User: The target is a nucleotide-binding universal stress UspA family protein from Pectinatus.

Target sequence: MREIKSILVPIDGSVHSERALEQAIYIAGLSQAELVVLYVIDLNTAVSAVERMSLDTYVPDDIDKEGKRVLEQAKKKVSAAKREASYVLKIGDPSKMILKYSKDKKSDLIVMGSRGLGTIKQIIMGSVSQYLVSRADCPVLIVR

Starting minibinder sequence: SERERARERVLEEAREALAGAPEDVARLFSDEVLRKLAELEISDEQQARLASGFLRALREGRLTPRHARTVVRIIEDVADQ

Folding the sequences together gives this model.
């Protein structure tokens, strides 16, 4: 039986990820587990930023801006519940990055939304959640 | 192998681009970071597009130190995923 000491919560600003965070806060309160809230900046965003740099424009493109905004909102929610969390911002493919992070940090539980921002309502589970359920080394709690 | 030769070609290109870069930018690209950049170029299409864009920006001398630190972070995160 695995003791839950670290809970990984991937978020993307979607309603489903917000519900997942709320559930993770509750579980952390019961288990005294540490929360790690992870935002992954998608590769398409990074590619777009890089391509804009090569167009000889001087408008700064803060690739972190959206992720920082979403993590700050998450921080307010966690703090309001009188919990502490680590806030992590990564760049890459969300499915691979979340899996790699969970394995490297030996997460005991992943709590995530069933769908993300771009998933249509006809889809019960998005591609990221499906990927993690099939490959993660720890339990995955899917929050609808 | 063909993969190893391709990687070495990209690495050489990146080193040449850095030789022409300002020192405060060039020093941010360690040899380890350059190897990771070369790996991105020979990976999938999205990673290759990132690497090509970074190489172009290096060659054209348009990276500020702030932008270079962001580029290095992207290289490290994507290579390590």
């Amino acid at each position: 039986m695995r003791e839950i000491k670290s809970i990984l919560v991937p978020i993307d600003g979607s309603v489903h990820s917000e519900r997942a965070l709320e559930q993770a806060i509750y579980i952390a309160g019961l288990s005294q587990a540490e929360l790690v809230v992870l935002y992954v900046i998608d590769l398409n965003t990074a590619v777009s930023a890089v391509e804009r740099m090569s167009l000889d424009t001087y408008v700064p493109d803060d690739i972190d801006k959206e992720g920082k905004r979403v993590l700050e909102q998450a921080k307010k929610k966690v703090s309001a519940a009188k919990r502490e969390a680590s806030y992590v911002l990564k760049i890459g493919d969300p499915s691979k990055m979340i899996l790699k992070y969970s394995k490297d940090k030996k997460s005991d539980l992943i709590v995530m939304g069933s769908r993300g921002l771009g998933t249509i309502k006809q889809i019960i589970m998005g591609s990221v959640s499906q990927y993690l359920v099939s490959r993660a080394d720890c339990p995955v709690l899917i929050v609808r | 192998s063909e993969r190893e030769r391709a990687r070495e070609r990209v690495l050489e290109e990146a080193r040449e681009a850095l030789a022409g870069a300002p020192e405060d930018v060039a020093r941010l690209f360690s040899d380890e970071v350059l190897r990771k950049l070369a790996e991105l170029e020979i990976s999938d299409e999205q990673q290759a597009r990132l690497a090509s864009g970074f190489l172009r920006a290096l060659r054209e001398g348009r990276l500020t130190p702030r932008h270079a630190r962001t580029v290095v972070r992207i290289i490290e995160d994507v290579a390590d995923q």

Expert: All structures and binding outcomes here are computed predictions, not measurements.

User: What does R69E do to the starting binder?

Expert: It is predicted to be neutral. Binder Arg69, in helix 5, has no lasting contact with the target, and neither does the glutamate, which probably explains why reversing the charge matters so little. The starting design remains the parent, meaning the best design so far, on which the next change is made.

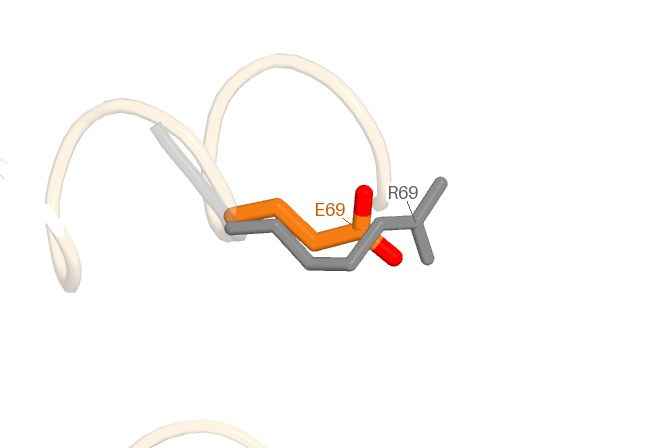
R69E has no target residue near enough to draw; close-ups show the old side chain in gray, the new one in orange and target residues in blue. The close-ups each come from a single predicted structure, whose polar contacts are dashed; the text follows the consensus of the predictions, so the two can differ.

User: What about D77N, in the same helix?

Expert: Predicted affinity falls. Binder Asp77 rests against target Lys90 and Ile91, forming a salt bridge with the lysine and a hydrogen bond to the isoleucine backbone. Asparagine keeps the packing and that hydrogen bond, and adds one to the backbone of target Leu89, but its neutral amide cannot form a salt bridge. The missing charge is a plausible cause, though binder Asp80 and Gln81 also lose their original hydrogen bonds.

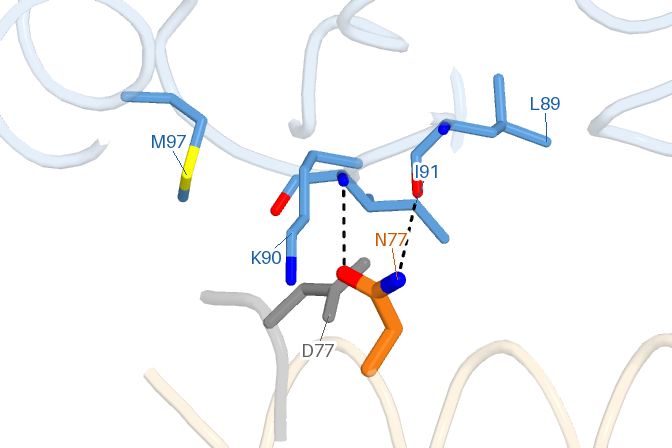
D77N with target Leu89, Lys90, Ile91 and Met97.

User: How does R73A fare?

Expert: It is inferior to the parent by the score. Binder Arg73 reaches from helix 5 to form a salt bridge with target Asp64. Alanine, short and uncharged, makes no stable contact, so the loss of that pairing is the likely cost.

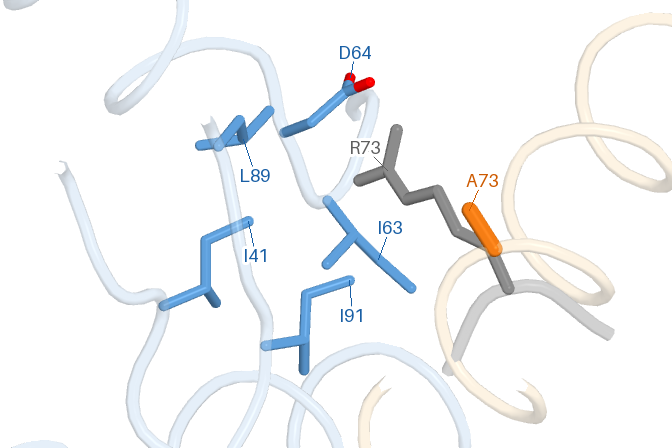
R73A with target Ile41, Ile63, Asp64, Leu89 and Ile91.

User: And D80W?

Expert: This variant is predicted to bind more tightly and becomes the parent. Binder Asp80, at the end of helix 5, offers only a hydrogen bond from its backbone to target Lys100. Tryptophan keeps that bond and lies against target Met97, Lys100, Tyr101 and Asp104. Its broad ring probably helps by covering helical surface that aspartate leaves unused. Elsewhere, binder Asp44 gains a salt bridge to target Lys96, while binder Leu50 and Val78 lose some packing.

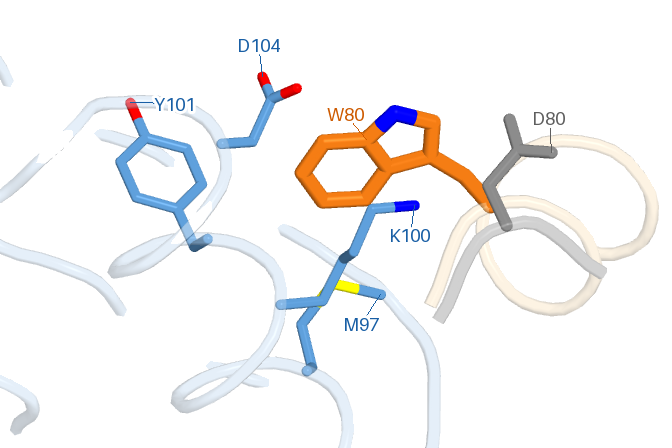
D80W with target Met97, Lys100, Tyr101 and Asp104.

User: What happens with F54Q?

Expert: The change is predicted to be deleterious. Binder Phe54, in helix 4, touches target Val50. With glutamine the binder sits differently, and the new side chain meets target Val59 instead. A polar amide is presumably a poor partner for the nonpolar Val50 site, although the shift makes it hard to blame a single contact.

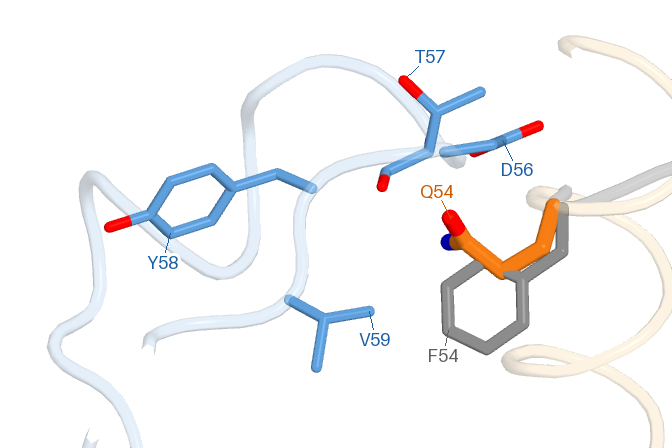
F54Q with target Asp56, Thr57, Tyr58 and Val59, the old binder overlaid on the new pose.

User: Does R62K make a difference?

Expert: Predicted affinity stays about level. Binder Arg62, in a loop, hydrogen bonds to the backbone of target Ser54 and forms a salt bridge with target Asp56. Lysine retains only packing against Ser54, and binder Arg66 also loses its salt bridge to target Asp61. These polar links seem to add little, perhaps because water competes for them.

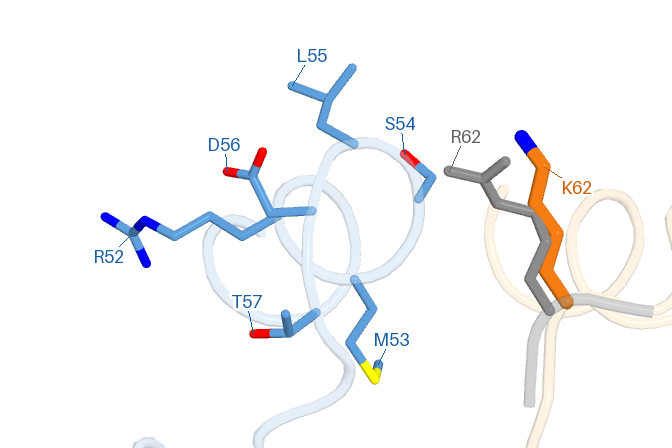
R62K with the target stretch from Arg52 to Thr57.

User: What is the outcome for D77H?

Expert: Predicted affinity falls sharply. The variant cannot be placed reliably on the target, so its contacts are unknown. Histidine is bulkier than aspartate and lacks its negative charge, so it may be unable to reproduce the parent's fit against target Lys90 and Ile91.

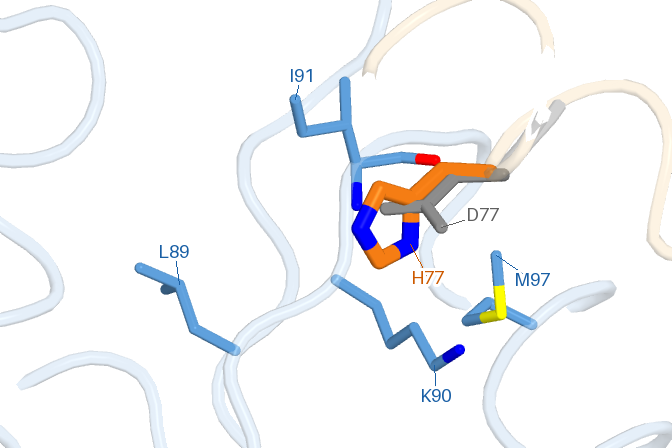
D77H overlaid on the parent's pose, with target Leu89, Lys90, Ile91 and Met97.

User: And D77E?

Expert: It is predicted to bind more weakly. Glutamate makes the same contacts as binder Asp77, including the salt bridge to target Lys90 and the hydrogen bond to the backbone of target Ile91, so the contacts do not explain the drop. One possibility is that the longer, more flexible side chain pays more to hold the same geometry.

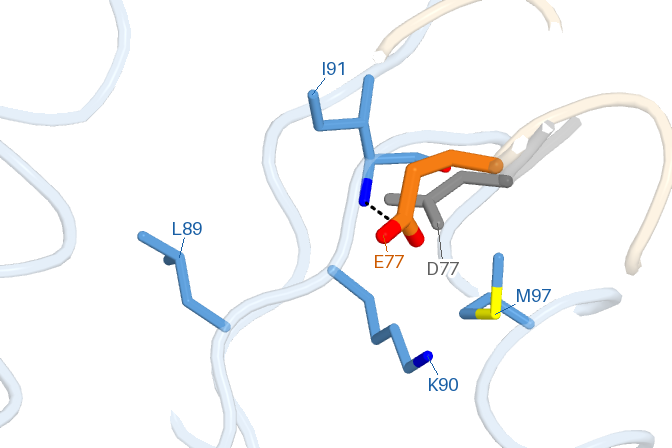
D77E beside target Leu89, Lys90, Ile91 and Met97.

User: How does H67Q compare with the parent?

Expert: The two are about equal by the score. Binder His67, in helix 5, leans on target Val59, and glutamine does the same while adding a hydrogen bond to that residue's backbone. Losses elsewhere may offset the gain, as binder Gln46 and Phe54 come away from target Leu43 and Val50, respectively. The change is not kept.

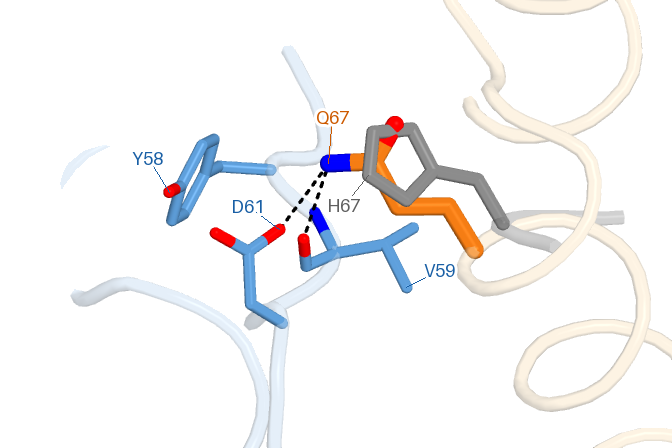
H67Q with target Tyr58, Val59 and Asp61.

User: What does V78E do?

Expert: It is predicted to be neutral. In this parent, binder Val78 in helix 5 only grazes target Leu43, Ile91 and Gly92, and glutamate just brushes the latter two. Such a loosely engaged position may leave room for a charge. Packing shifts elsewhere, with binder Ile74 reaching target Leu43 as binder Gln46 leaves it.

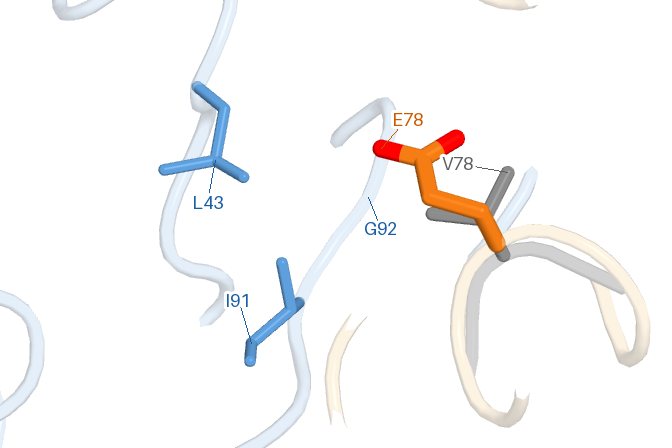
V78E with target Leu43, Ile91 and Gly92.

User: What about E60Y?

Expert: By the score, this variant is inferior. Binder Glu60, in helix 4, makes only glancing contact with target Ser54, and tyrosine finds no consistent partner. The local contacts say little about why. Losses elsewhere may contribute, including the salt bridge between binder Asp44 and target Lys96.

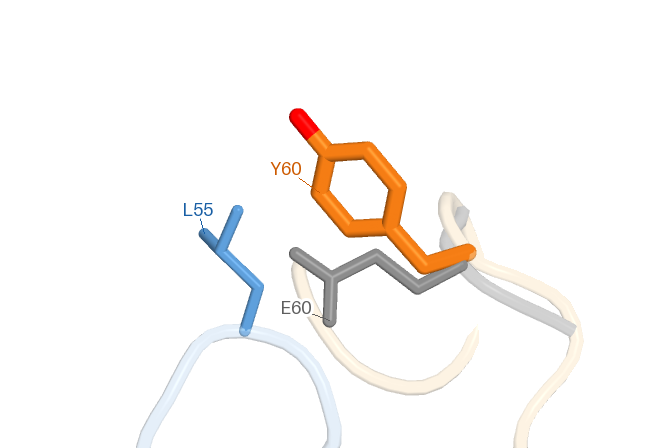
E60Y with target Leu55, the old binder overlaid on the new pose.

User: How does D77S turn out?

Expert: It is predicted to be strongly deleterious. Serine still touches target Ile91 and hydrogen bonds to its backbone, but gives up both the packing and the salt bridge with target Lys90. Binder Trp80 also loses its backbone hydrogen bond to target Lys100. Together, the changes at binder position 77 suggest that the site favors both the charge and the length of aspartate.

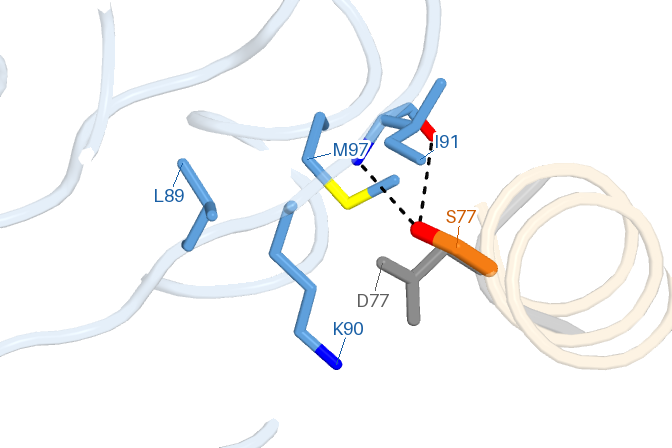
D77S near target Leu89, Lys90, Ile91 and Met97.

User: And Q81K, at the binder's C terminus?

Expert: Predicted affinity falls steeply. Binder Gln81 hydrogen bonds to the backbone of target Asp93 and nestles against target Lys96 and Met97. Lysine loses all of this, leaving a hydrogen bond from its own backbone to target Lys100, and the salt bridge from binder Asp44 to target Lys96 disappears too. A neutral amide probably suits this spot better than another positive charge among the target's lysines.

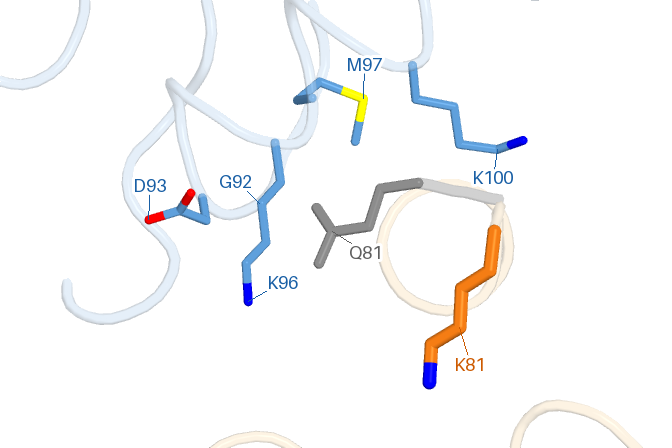
Q81K with target Gly92, Asp93, Lys96, Met97 and Lys100.

User: What happens with F54I?

Expert: Predicted affinity rises greatly, and the new parent carries F54I+D80W. Isoleucine contacts target Val50, just as phenylalanine does, but the surroundings change: binder Arg49, Val71 and Val78 gain packing against target Val47, Met53 and Leu43, respectively, while binder Arg66 lets go of target Asp61. A smaller side chain that stays hydrophobic, unlike glutamine, may let helices 4 and 5 settle more snugly on the target.

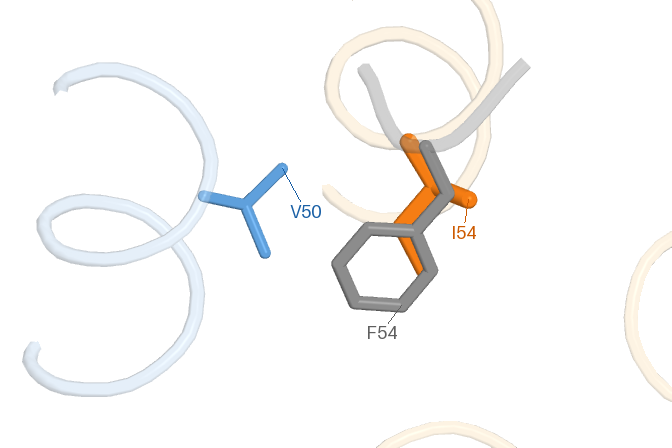
F54I with target Val50.

User: What does R62D do to this parent?

Expert: The change is predicted to be neutral. Binder Arg62 hydrogen bonds to the backbone of target Ser54 and pairs with target Asp56, whereas aspartate holds on to nothing on the target. As with lysine, the arginine's interactions appear dispensable, here even with the charge reversed. The parent keeps Arg62.

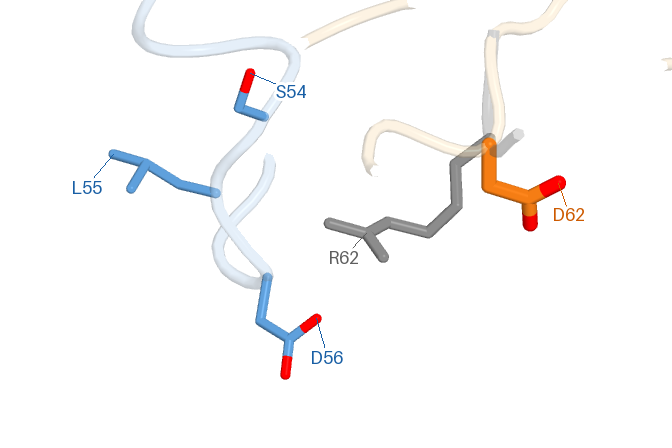
R62D with target Ser54, Leu55 and Asp56.

User: How about V78I?

Expert: It is predicted to bind much more weakly. Binder Val78 now sits against target Leu43, but with isoleucine the binder adopts another pose and this position has no stable contact. The extra bulk may not fit the closer packing. Glutamate is also larger than valine, but its neutral result comes from the earlier parent, where this position hardly meets the target.

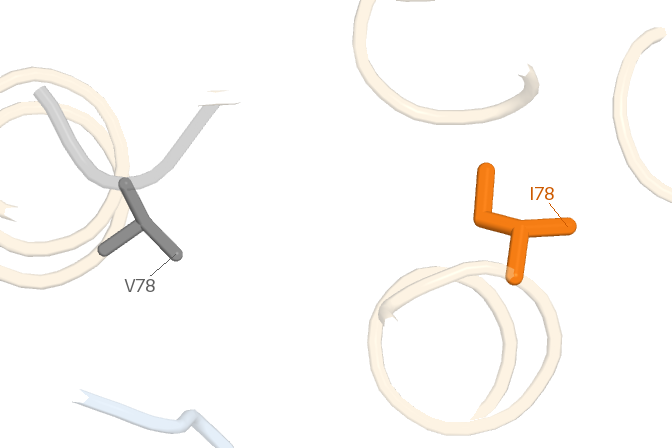
V78I with the old binder overlaid on the new pose and no target residue near enough to draw.

User: And R62S?

Expert: This one is far inferior by the score. Serine lacks the links from binder Arg62 to target Ser54 and Asp56, and the binder docks differently. Aspartate loses those same links without penalty, so their loss does not explain the result. The altered pose may matter, but its cause is unclear.

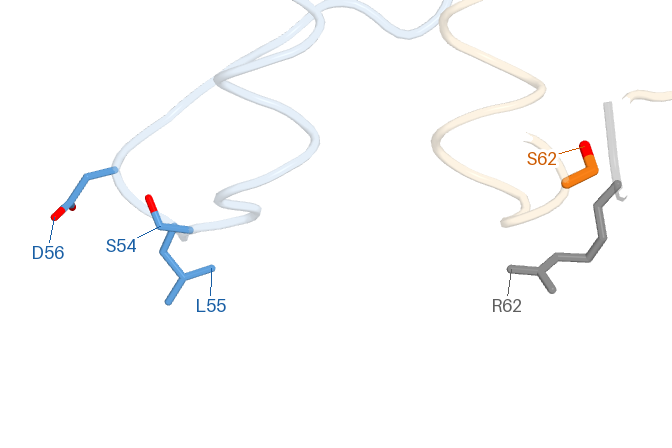
R62S beside target Ser54, Leu55 and Asp56.

User: What does R73A do on the F54I+D80W parent?

Expert: Predicted affinity falls by a wide margin. Here binder Arg73 both pairs with target Asp64 and lies against target Ile91. Alanine does neither, and the binder shifts to a different pose. Both alanine trials suggest that the arginine is an anchor, and its added packing in this parent may be why the penalty is larger.

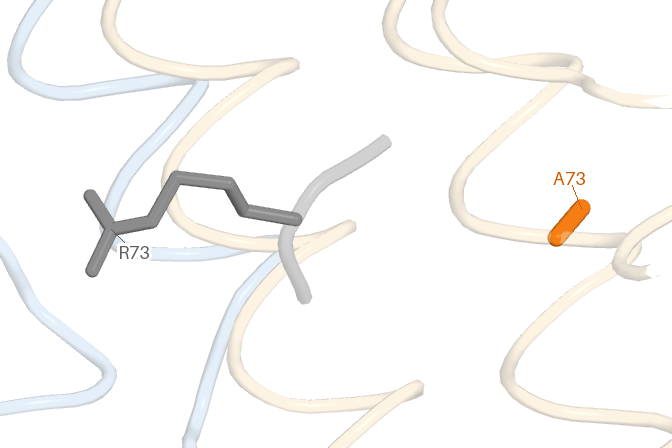
R73A with the old binder overlaid on the new pose and no target residue within drawing range.

User: How does H67D fare?

Expert: It is predicted to be beneficial and is carried forward. In this parent, binder His67 rests against target Met53 and Tyr58. Aspartate keeps both contacts and adds a hydrogen bond to Tyr58, while binder Arg66 gains one to the backbone of target Asp61. A carboxylate is a good acceptor for a tyrosine hydroxyl, which may account for the gain. Glutamine, on the earlier parent, bonds to a different target residue with no predicted benefit.

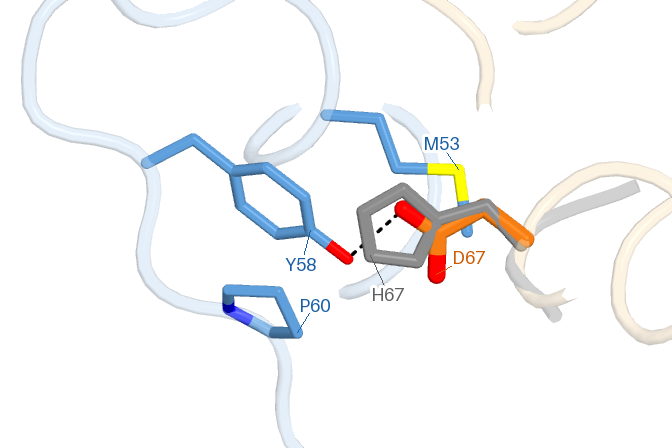
H67D with target Met53, Tyr58 and Pro60.

User: Which design is best overall?

Expert: The best is F54I+H67D+D80W. It is predicted to bind far more tightly than the starting design, and its interface is modeled with confidence.

Final sequence: SERERARERVLEEAREALAGAPEDVARLFSDEVLRKLAELEISDEQQARLASGILRALREGRLTPRDARTVVRIIEDVAWQ

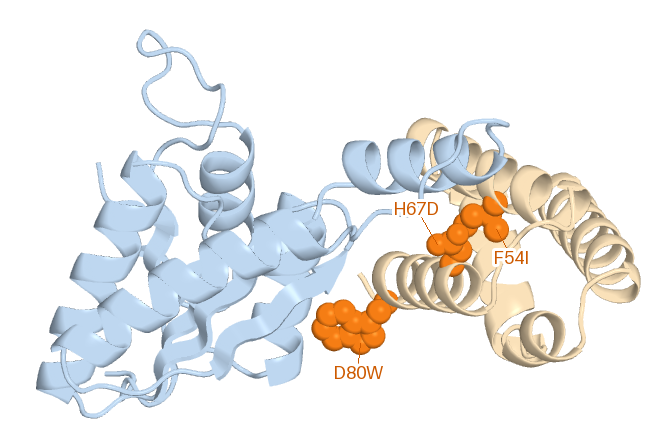
The whole final complex, with the target in pale blue, the binder in pale orange and the side chains changed by F54I+H67D+D80W as orange spheres.

User: What does this target want from a binder?

Expert: The predictions favor a closely fitted hydrophobic patch supported by specific polar anchors. Binder Leu50, Ile54, Val71, Ile74 and Val78 cover target Leu43, Ala46, Val47, Val50, Met53 and Ile91. Of these binder positions, only 54 and 78 are tested, and compact nonpolar side chains are favored, with isoleucine at 54 and, alongside it, valine at 78.

The favored anchors on the binder are Arg73, a long cation reaching target Asp64; Asp77, a short acid meeting target Lys90 and the Ile91 backbone; and Gln81, a neutral amide bonding to the backbone of target Asp93. The predictions also reward a large aromatic at binder position 80, against the target helix from Met97 to Asp104, and a short hydrogen bond acceptor at 67, facing target Tyr58.

On the binder, they argue against replacing Asp77, even with glutamate, trimming Arg73 to alanine, or placing lysine at 81, glutamine at 54, tyrosine at 60 or isoleucine at 78. Binder position 69 tolerates a charge reversal, and 62 accepts lysine or aspartate but not serine, so a position whose contacts seem dispensable is still not open to every side chain.